Reading a series of antibody mutants against a zinc protease domain protein

The target is an ATP-dependent zinc protease domain-containing protein, and the sequence used here may be just one domain of it: MFKKKTAGLVEPITLINGKNQITVLGKFDTGAQRTSIDKTLFEKLKLKSIGEVEVKNIHGTSKRPLAELVLIIKGKRLAARVNVADRSLRKFKVLIGRSTIFNNFIVDITKSHNSPLVGDLNESLRNWGKR

The site of interest consists mostly of strands, with neighboring loops and a short stretch of helix. The binder is an antibody Fv, numbered sequentially along each chain rather than by an antibody scheme.

Its starting heavy and light chains are: VH: QVQLVQSGAEVKKPGASVKVSCKAFGYTLTNFSIHWVRQAPGQGLEWVGWIFPIEGFANYAQKFQGRVTMTRDTSISTAYMELSRLRSDDTAVYYCARPSLEVPGFAIWGQGTMVTVSS VL: DIQMTQSPSSVSASVGDRVTIACRASESVDNDLNWYQQRPGKAPQLLIYAASSLHSGVPSRFSGSGSGTDFTLTINSLQPEDFATYYCQQDFPPPFTFGGGTKLEIK

The two are predicted to dock like this:
């Protein structure tokens, strides 16, 4: 992998653990340090924990399991270490942080409008909130 | 008991290739990545790359791209690192290592394999 | 690649001394910083992970601190078995780079 690819804020992310494979939309977040996946993806992909790390915030510390898997993003295969978090209330079940962006991607914030799913998803969420 | 056991020391000439094995005991090889780290005599540790044995997918440090290949044979619980077009500065001890279920750092290491490249 | 710089490259100390070893990352690695001990002729052994967490079986005289780019390993009341080489390593993004090492020698 000798050249960085350009990615928008929202991209399809394929998560792979052996024969288990899931594709979802993920958000690129240069403010996030480590890439994170929702706990339901961890379970469906049958990933194994490789330990836990403490994450400190203003409310104290919490422990987050780590996992290793293969990601495909914009055709690029990447080995990754990811946090496993409860993202059940979040819009995106995958957050691509600097741990995955480093050496692999340039994030172009103007590209999010080029994804046909981003507009439809945002409109759907607004409509569900009014119900 | 979880253990990584590596193949024996090798002496090679410049231009040759070497293939080091790392056999896993006490756990299922496909559950964890295997990392390769080398150490030249009197020098520090250098990360070479890693392989995900379940897929056989590997990534390498850029320094080794094009010369290193990491593979595995899950039927014998063994990972391999092959380094080609050897030169004298590839003389090093080569380690395999993996994370544990409890901690992300390299908690489990093989004993190391000395590879000597001399004319 | 994230470069890891250790200082000093060597330290002379006596049994019972307190020693600090520094590790600096070229870019923030948050808390994804490990410390290893390596005795001559042996494989490295994990001491500390996630910057400050002691690995199972590591004596409490070892401690780690820091986050972001600046990290410290501290050994309180050195014992004879502590004379070894110490390495930091970031495991934030690949490649998972090591510092150059700090050799701790008996005075």
């Amino acid at each position: 992998m000798f050249k960085k690819k350009t990615a928008g804020l929202v991209e399809p992310i394929t998560l792979i653990n052996g024969k288990n494979q899931i594709t979802v939309l993920g958000k690129f977040d240069t403010g996030a340090q480590r890439t994170s996946i929702d706990k339901t993806l961890f379970e469906k992909l049958k990933l194994k924990s490789i330990g836990e790390v403490e994450v400190k915030n203003i409310h104290g510390t919490s422990k987050r399991p780590l996992a290793e898997l293969v990601l495909i993003i914009k055709g690029k295969r990447l080995a990754a270490r990811v946090n496993v978090a409860d993202r059940s209330l979040r819009k995106f079940k995958v957050l691509i942080g600097r741990s995955t962006i480093f050496n692999n991607f340039i994030v172009d914030i103007t590209k999010s409008h080029n994804s046909p799913l981003v507009g439809d998803l945002n409109e759907s969420l607004r409509n569900w909130g009014k119900r | 008991q979880v253990q990584l056991v590596q193949s024996g020391a090798e002496v090679k000439k410049p231009g040759a290739s070497v293939k080091v094995s790392c056999k896993a005991f006490g756990y299922t090889l496909t559950n964890f990545s295997i990392h390769w780290v080398r150490q030249a005599p009197g020098q520090g540790l250098e990360w070479v790359g890693w392989i995900f044995p379940i897929e056989g997918f590997a990534n390498y440090a850029q320094k080794f791209q094009g010369r290193v290949t990491m593979t595995r044979d899950t039927s014998i619980s063994t990972a391999y690192m092959e380094l080609s077009r050897l030169r004298s500065d590839d003389t090093a001890v080569y380690y395999c290592a993996r994370p544990s279920l409890e901690v992300p750092g390299f908690a489990i290491w093989g004993q190391g394999t000395m590879v000597t490249v001399s004319s | 690649d994230i470069q890891m710089t250790q200082s000093p490259s060597s330290v002379s100390a006596s049994v019972g001394d307190r020693v600090t070893i520094a590790c600096r990352a070229s870019e923030s690695v948050d808390n994804d910083l490990n410390w290893y001990q390596q005795r001559p002729g042996k494989a490295p052994q994990l001491l500390i992970y996630a910057a400050s967490s002691l690995h199972s079986g590591v004596p409490s005289r070892f401690s780690g601190s820091g986050s972001g780019t600046d990290f410290t390993l501290t050994i309180n009341s050195l014992q004879p078995e502590d004379f070894a080489t110490y390495y930091c390593q970031q495991d934030f993004p690949p490649p998972f780079t090591f510092g150059g090492g700090t050799k701790l020698e008996i005075k």

All structures here are computed, so every effect on binding is a prediction, not a measurement. Each mutant is built on, and compared with, the best design so far, called the incumbent. The starting design holds that role first, although it cannot be placed on the target with confidence.

Heavy S33K, in CDR-H1, is inferior by the score. A small hydroxyl side chain gives way to a long, positively charged one, but neither version has a reliable placement, so there are no contacts to explain the result. Serine stays.

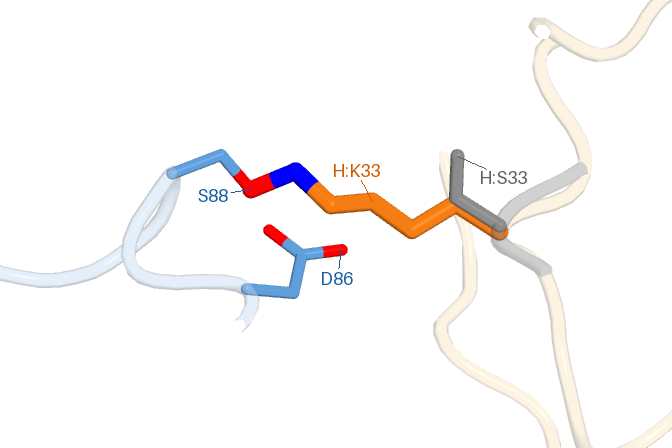
Heavy S33K is shown near target D86 and S88, with the earlier binder laid onto the mutant's pose, the old side chain in gray, the new one in orange and target residues in blue. In every panel, a dashed line is a polar contact in that particular model; some don't hold up in repeat predictions, and the text doesn't count them.

With heavy E102G, in CDR-H3, predicted binding is essentially unchanged. The mutant does settle into a pose, in which the glycine makes a main-chain hydrogen bond with the backbone of target I50. A plausible contact need not mean a better design, and the mutation is not carried forward.

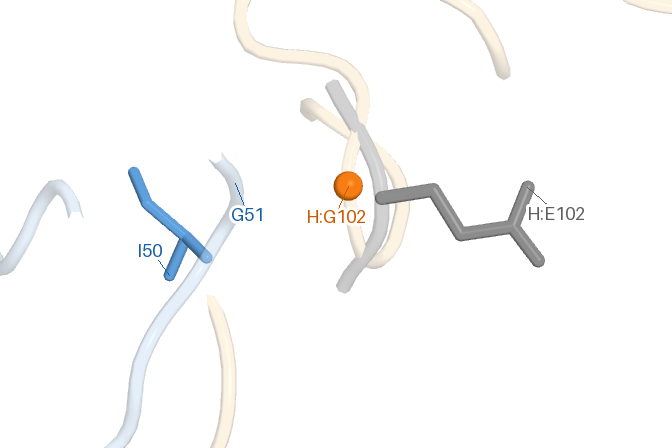
Heavy E102G is shown with target I50 and G51.

Light V29N is computed to be unfavorable. It puts a polar amide in place of a branched hydrophobic side chain in CDR-L1. The docking is uncertain both before and after, which leaves the cause open, and valine is retained.

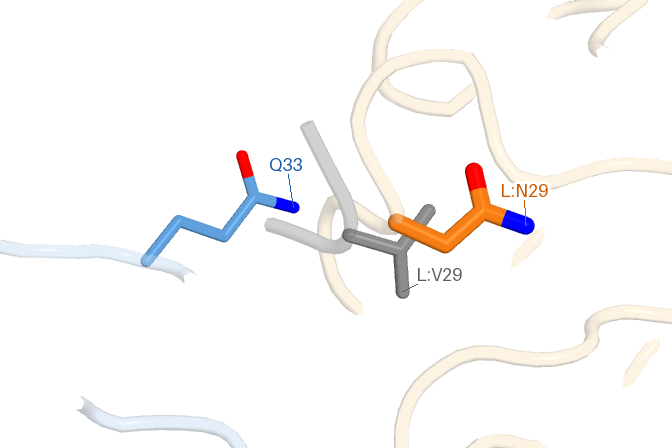
Light V29N appears beside target Q33.

Heavy F57Y + heavy A107D is expected to reduce affinity. One mutation adds a hydroxyl to a CDR-H2 ring, and the other adds a negative charge to CDR-H3. They arrive together and yield no trustworthy pose, so neither can be blamed alone. The starting design remains the incumbent.

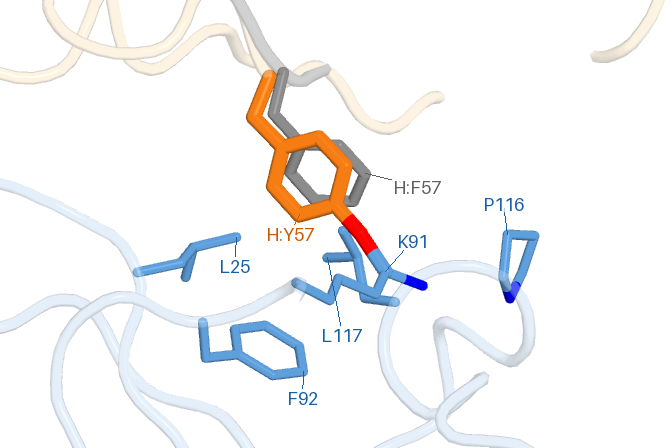
Heavy F57Y is drawn with target L25, K91, F92, P116 and L117, with the earlier binder laid onto the mutant's pose.

Heavy N31D improves predicted binding and becomes the incumbent. The Fv now has a defined placement, with the new CDR-H1 aspartate resting against target K48. Aspartate is about the size of asparagine but negatively charged, so attraction to the lysine is a reasonable inference, although no salt bridge is modeled.

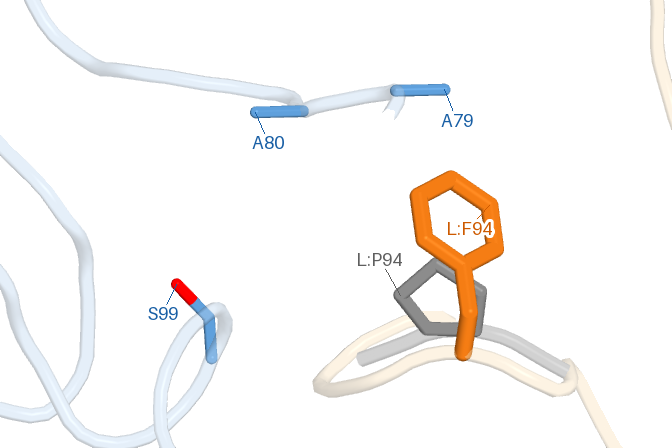
Light P94F is shown with target A79, A80 and S99.

The view of light P94F belongs to a mutant made on the starting design, before heavy N31D, and that mutant is inferior to the start by the score. Phenylalanine adds bulk to CDR-L3 and removes proline's backbone constraint, but without a dependable pose the two effects cannot be separated. Heavy S33T + light P94T, also made on the starting design before heavy N31D, is likewise computed to be unfavorable. It puts threonine in both CDR-H1 and CDR-L3, and its placement is too uncertain to explain the loss. Neither mutant is kept.

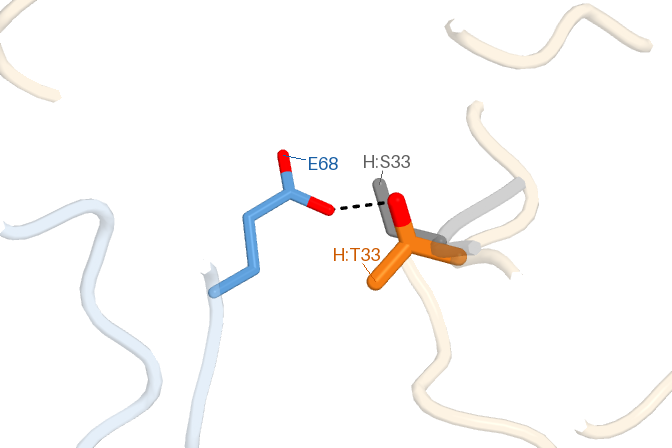
Heavy S33T is shown with target E68.

Heavy N31D, which follows those two mutants, is therefore the only mutation carried forward so far.

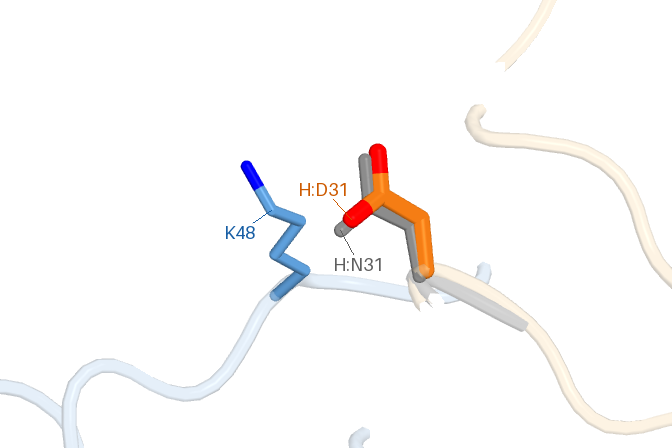
Heavy N31D appears beside target K48.

Heavy L101E is expected to enhance affinity greatly, and it joins heavy N31D in the incumbent. Both leucine and glutamate at this CDR-H3 position form a backbone-to-backbone hydrogen bond with target G51. Elsewhere, a backbone hydrogen bond from heavy S33 to target E68 is lost, so the contacts do not account for the large gain. One possibility is that a position engaged through its main chain leaves its side chain in water, which would suit glutamate better than leucine.

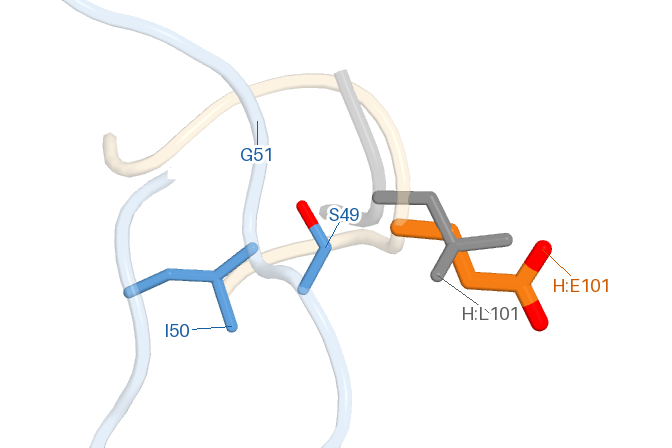
Heavy L101E is drawn with target S49, I50 and G51.

Heavy E102G, tried again on this incumbent, reduces predicted binding. The glutamate only grazes target I50, G51 and E52, and glycine brushes the same residues plus S49. The larger changes are around it. Heavy E101 loses its backbone bond to target G51 and heavy P99 leaves target I50, while heavy V103 gains a backbone bond to I50. Heavy F52 and N59 also pick up contacts with target V70 and A79, respectively. Flexible glycine may let the loop shift into a less favorable arrangement here. The mutation was neutral earlier, so its effect depends on the surrounding sequence. Glutamate stays.

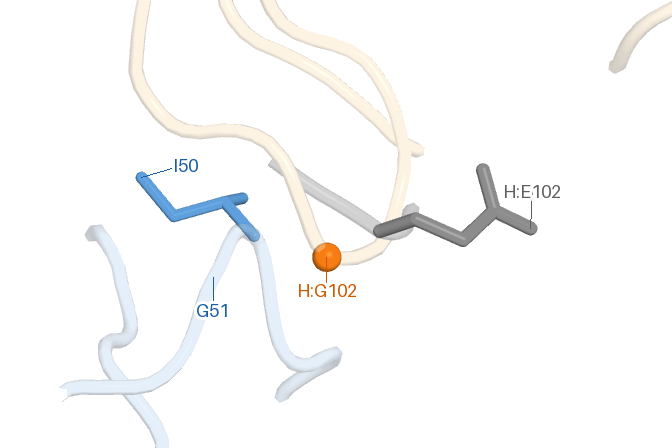
Heavy E102G is shown beside target I50 and G51.

Heavy N59F + light P93Q is superior by the score, and both mutations are kept. In CDR-H2, the asparagine's hydrogen bond to the backbone of target A79 gives way to a ring lying against target V70, R77, L78 and A79. CDR-L3 makes the opposite trade: proline rests on target F102, whereas glutamine hydrogen bonds to its backbone. Elsewhere, heavy S33 regains its bond to target E68, heavy F52 meets target V70, and light D30 forms a salt bridge with target R34. Packing is lost between heavy W50 and target R81, heavy F57 and target A79, and light I2 and target F102. A ring on a largely hydrophobic patch and an amide on an accessible backbone both make chemical sense, but the credit cannot be divided.

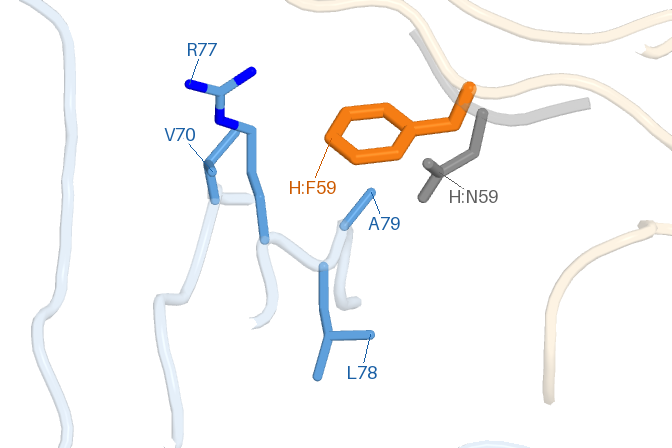
Heavy N59F is drawn with target V70, R77, L78 and A79.

Heavy W50H is computed to be favorable and enters the incumbent. The CDR-H2 tryptophan sits against target A79, which the smaller histidine hardly reaches, while light F96 gains contact with target R81. Removing bulk may give the neighboring light-chain ring room to settle against the arginine. A residue can thus touch the target less while the design as a whole fares better.

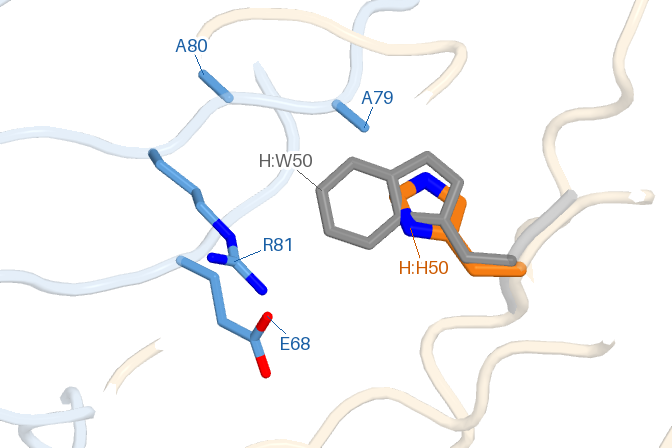
Heavy W50H is shown with target E68, A79, A80 and R81.

Light D30G leaves predicted binding about the same. In the incumbent, this CDR-L1 aspartate lies against target Q33, and glycine instead makes a backbone hydrogen bond to that residue. The side chain seems dispensable, but with no clear gain the mutation is set aside.

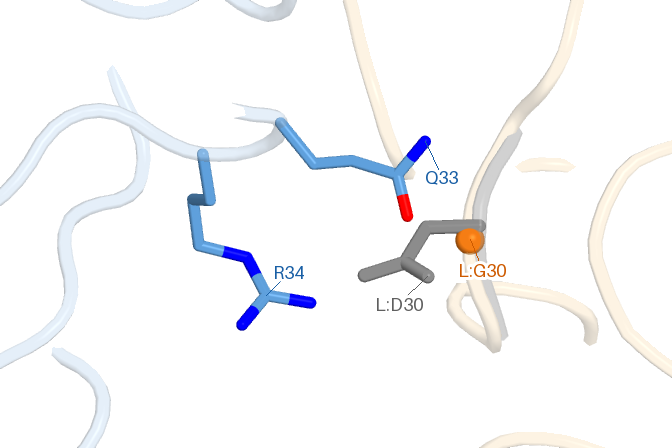
Light D30G appears with target Q33 and R34.

Heavy E102N + light F92N is far inferior by the score and is discarded. The Fv no longer has a reliable placement. In the incumbent, heavy E102 only skims target I50, G51 and E52, whereas light F92, in CDR-L3, is seated against target Q33, R98 and S99. Loss of that aromatic surface is a tempting explanation, but no mutant isolates it, and changing heavy E102 alone has already carried a cost once.

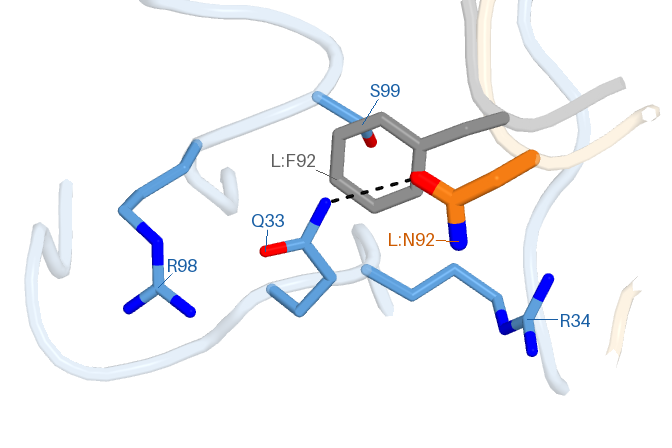
Light F92N is drawn with target Q33, R34, R98 and S99.

Heavy P104G is expected to reduce affinity sharply. This CDR-H3 proline contacts target L66 and hydrogen bonds through its backbone to target R81, and with glycine the whole pose becomes uncertain. Proline probably supplies both a compact hydrophobic surface and a constraint that holds the backbone in position. Glycine offers neither, and proline stays.

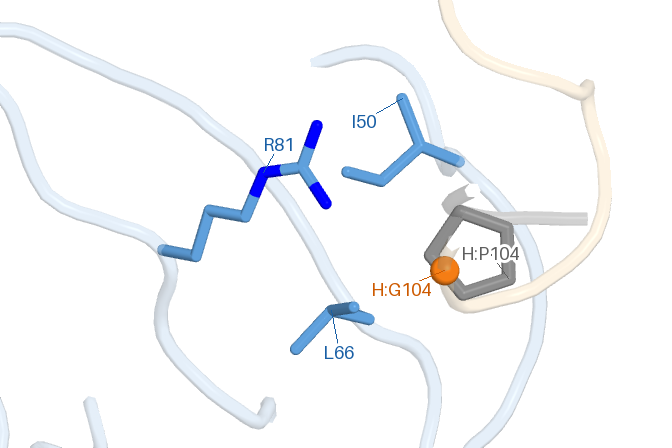
Heavy P104G is shown with target I50, L66 and R81, with the mutant laid onto the earlier design's pose.

For heavy F57Y on its own, predicted binding is effectively unchanged. Either ring lies against target I16, V70 and R77, suggesting that the ring does the work and the hydroxyl is merely tolerated. The incumbent keeps phenylalanine. Because the background has changed, this does not prove that heavy A107D caused the earlier pair's decline.

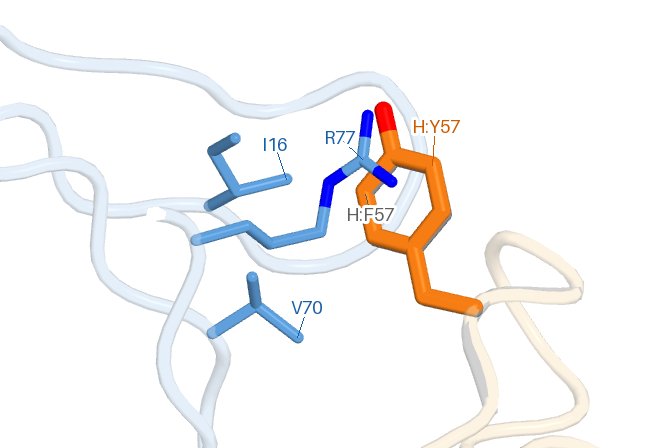
Heavy F57Y appears with target I16, V70 and R77.

Heavy E102L + heavy P104Y is computed to be strongly unfavorable and is not kept. The Fv adopts a different pose, in which neither new residue holds a consistent contact. The glutamate's glancing contacts are gone, as are the proline's interactions with target L66 and R81. Together with the glycine result, this fits a need for proline's shape at heavy position 104, although the leucine may contribute too.

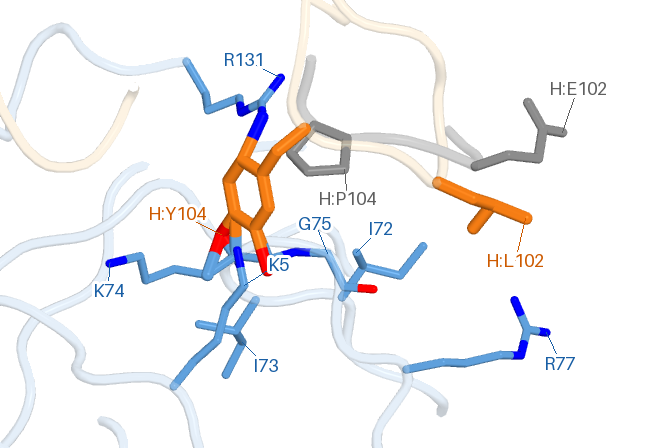
Heavy E102L + heavy P104Y is drawn with target K5, I72, I73, K74, G75, R77 and R131, with the earlier binder laid onto the mutant's pose.

The best design overall carries heavy N31D + heavy W50H + heavy N59F + heavy L101E + light P93Q. It is far superior to the start by the score, and its interface is predicted with confidence.

Its sequence is: VH: QVQLVQSGAEVKKPGASVKVSCKAFGYTLTDFSIHWVRQAPGQGLEWVGHIFPIEGFAFYAQKFQGRVTMTRDTSISTAYMELSRLRSDDTAVYYCARPSEEVPGFAIWGQGTMVTVSS VL: DIQMTQSPSSVSASVGDRVTIACRASESVDNDLNWYQQRPGKAPQLLIYAASSLHSGVPSRFSGSGSGTDFTLTINSLQPEDFATYYCQQDFQPPFTFGGGTKLEIK

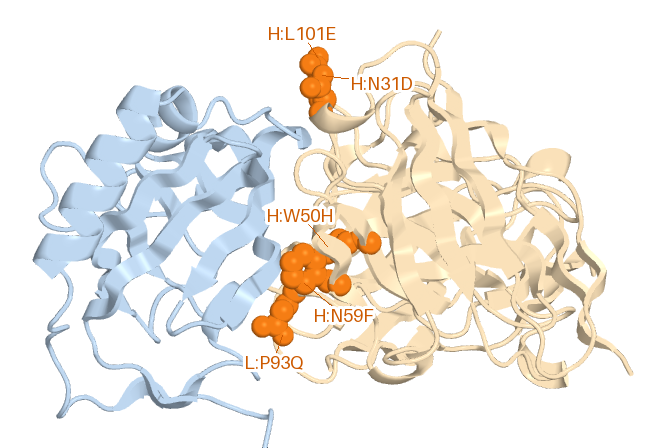
The whole final complex is shown with the target in pale blue, the binder in pale orange and the side chains that differ from the start as orange spheres.

The predictions favor a binder that covers the target's strands with aromatic rings. Heavy F52, F57 and F59 gather around target V70, with tyrosine equally acceptable at heavy 57, and histidine is preferred to tryptophan at nearby heavy 50. Heavy F32 and P99 cover target I50, heavy S33 hydrogen bonds to target E68, and heavy P104 engages target L66 and R81. Acidic residues are favored at heavy 31, beside target K48, and at heavy 101, whose backbone pairs with target G51.

On the light chain, the modeled interface uses D32 and D91 for salt bridges to target R34 and R81, respectively. Light F92 covers target Q33, R98 and S99, light F96 rests on target R81, and light Q93 hydrogen bonds to the backbone of target S99 and F102. Several of these positions are never mutated, so their roles rest on the structure alone.

The predictions argue most strongly against replacing heavy P104, and they advise caution at heavy E102 and light F92. With less structural support, they also disfavor lysine at heavy 33, asparagine at light 29 and phenylalanine at light 94. What they favor is aromatic packing on the hydrophobic patches, acids facing the target's basic residues, and a CDR-H3 that keeps its backbone aligned with the target's strand.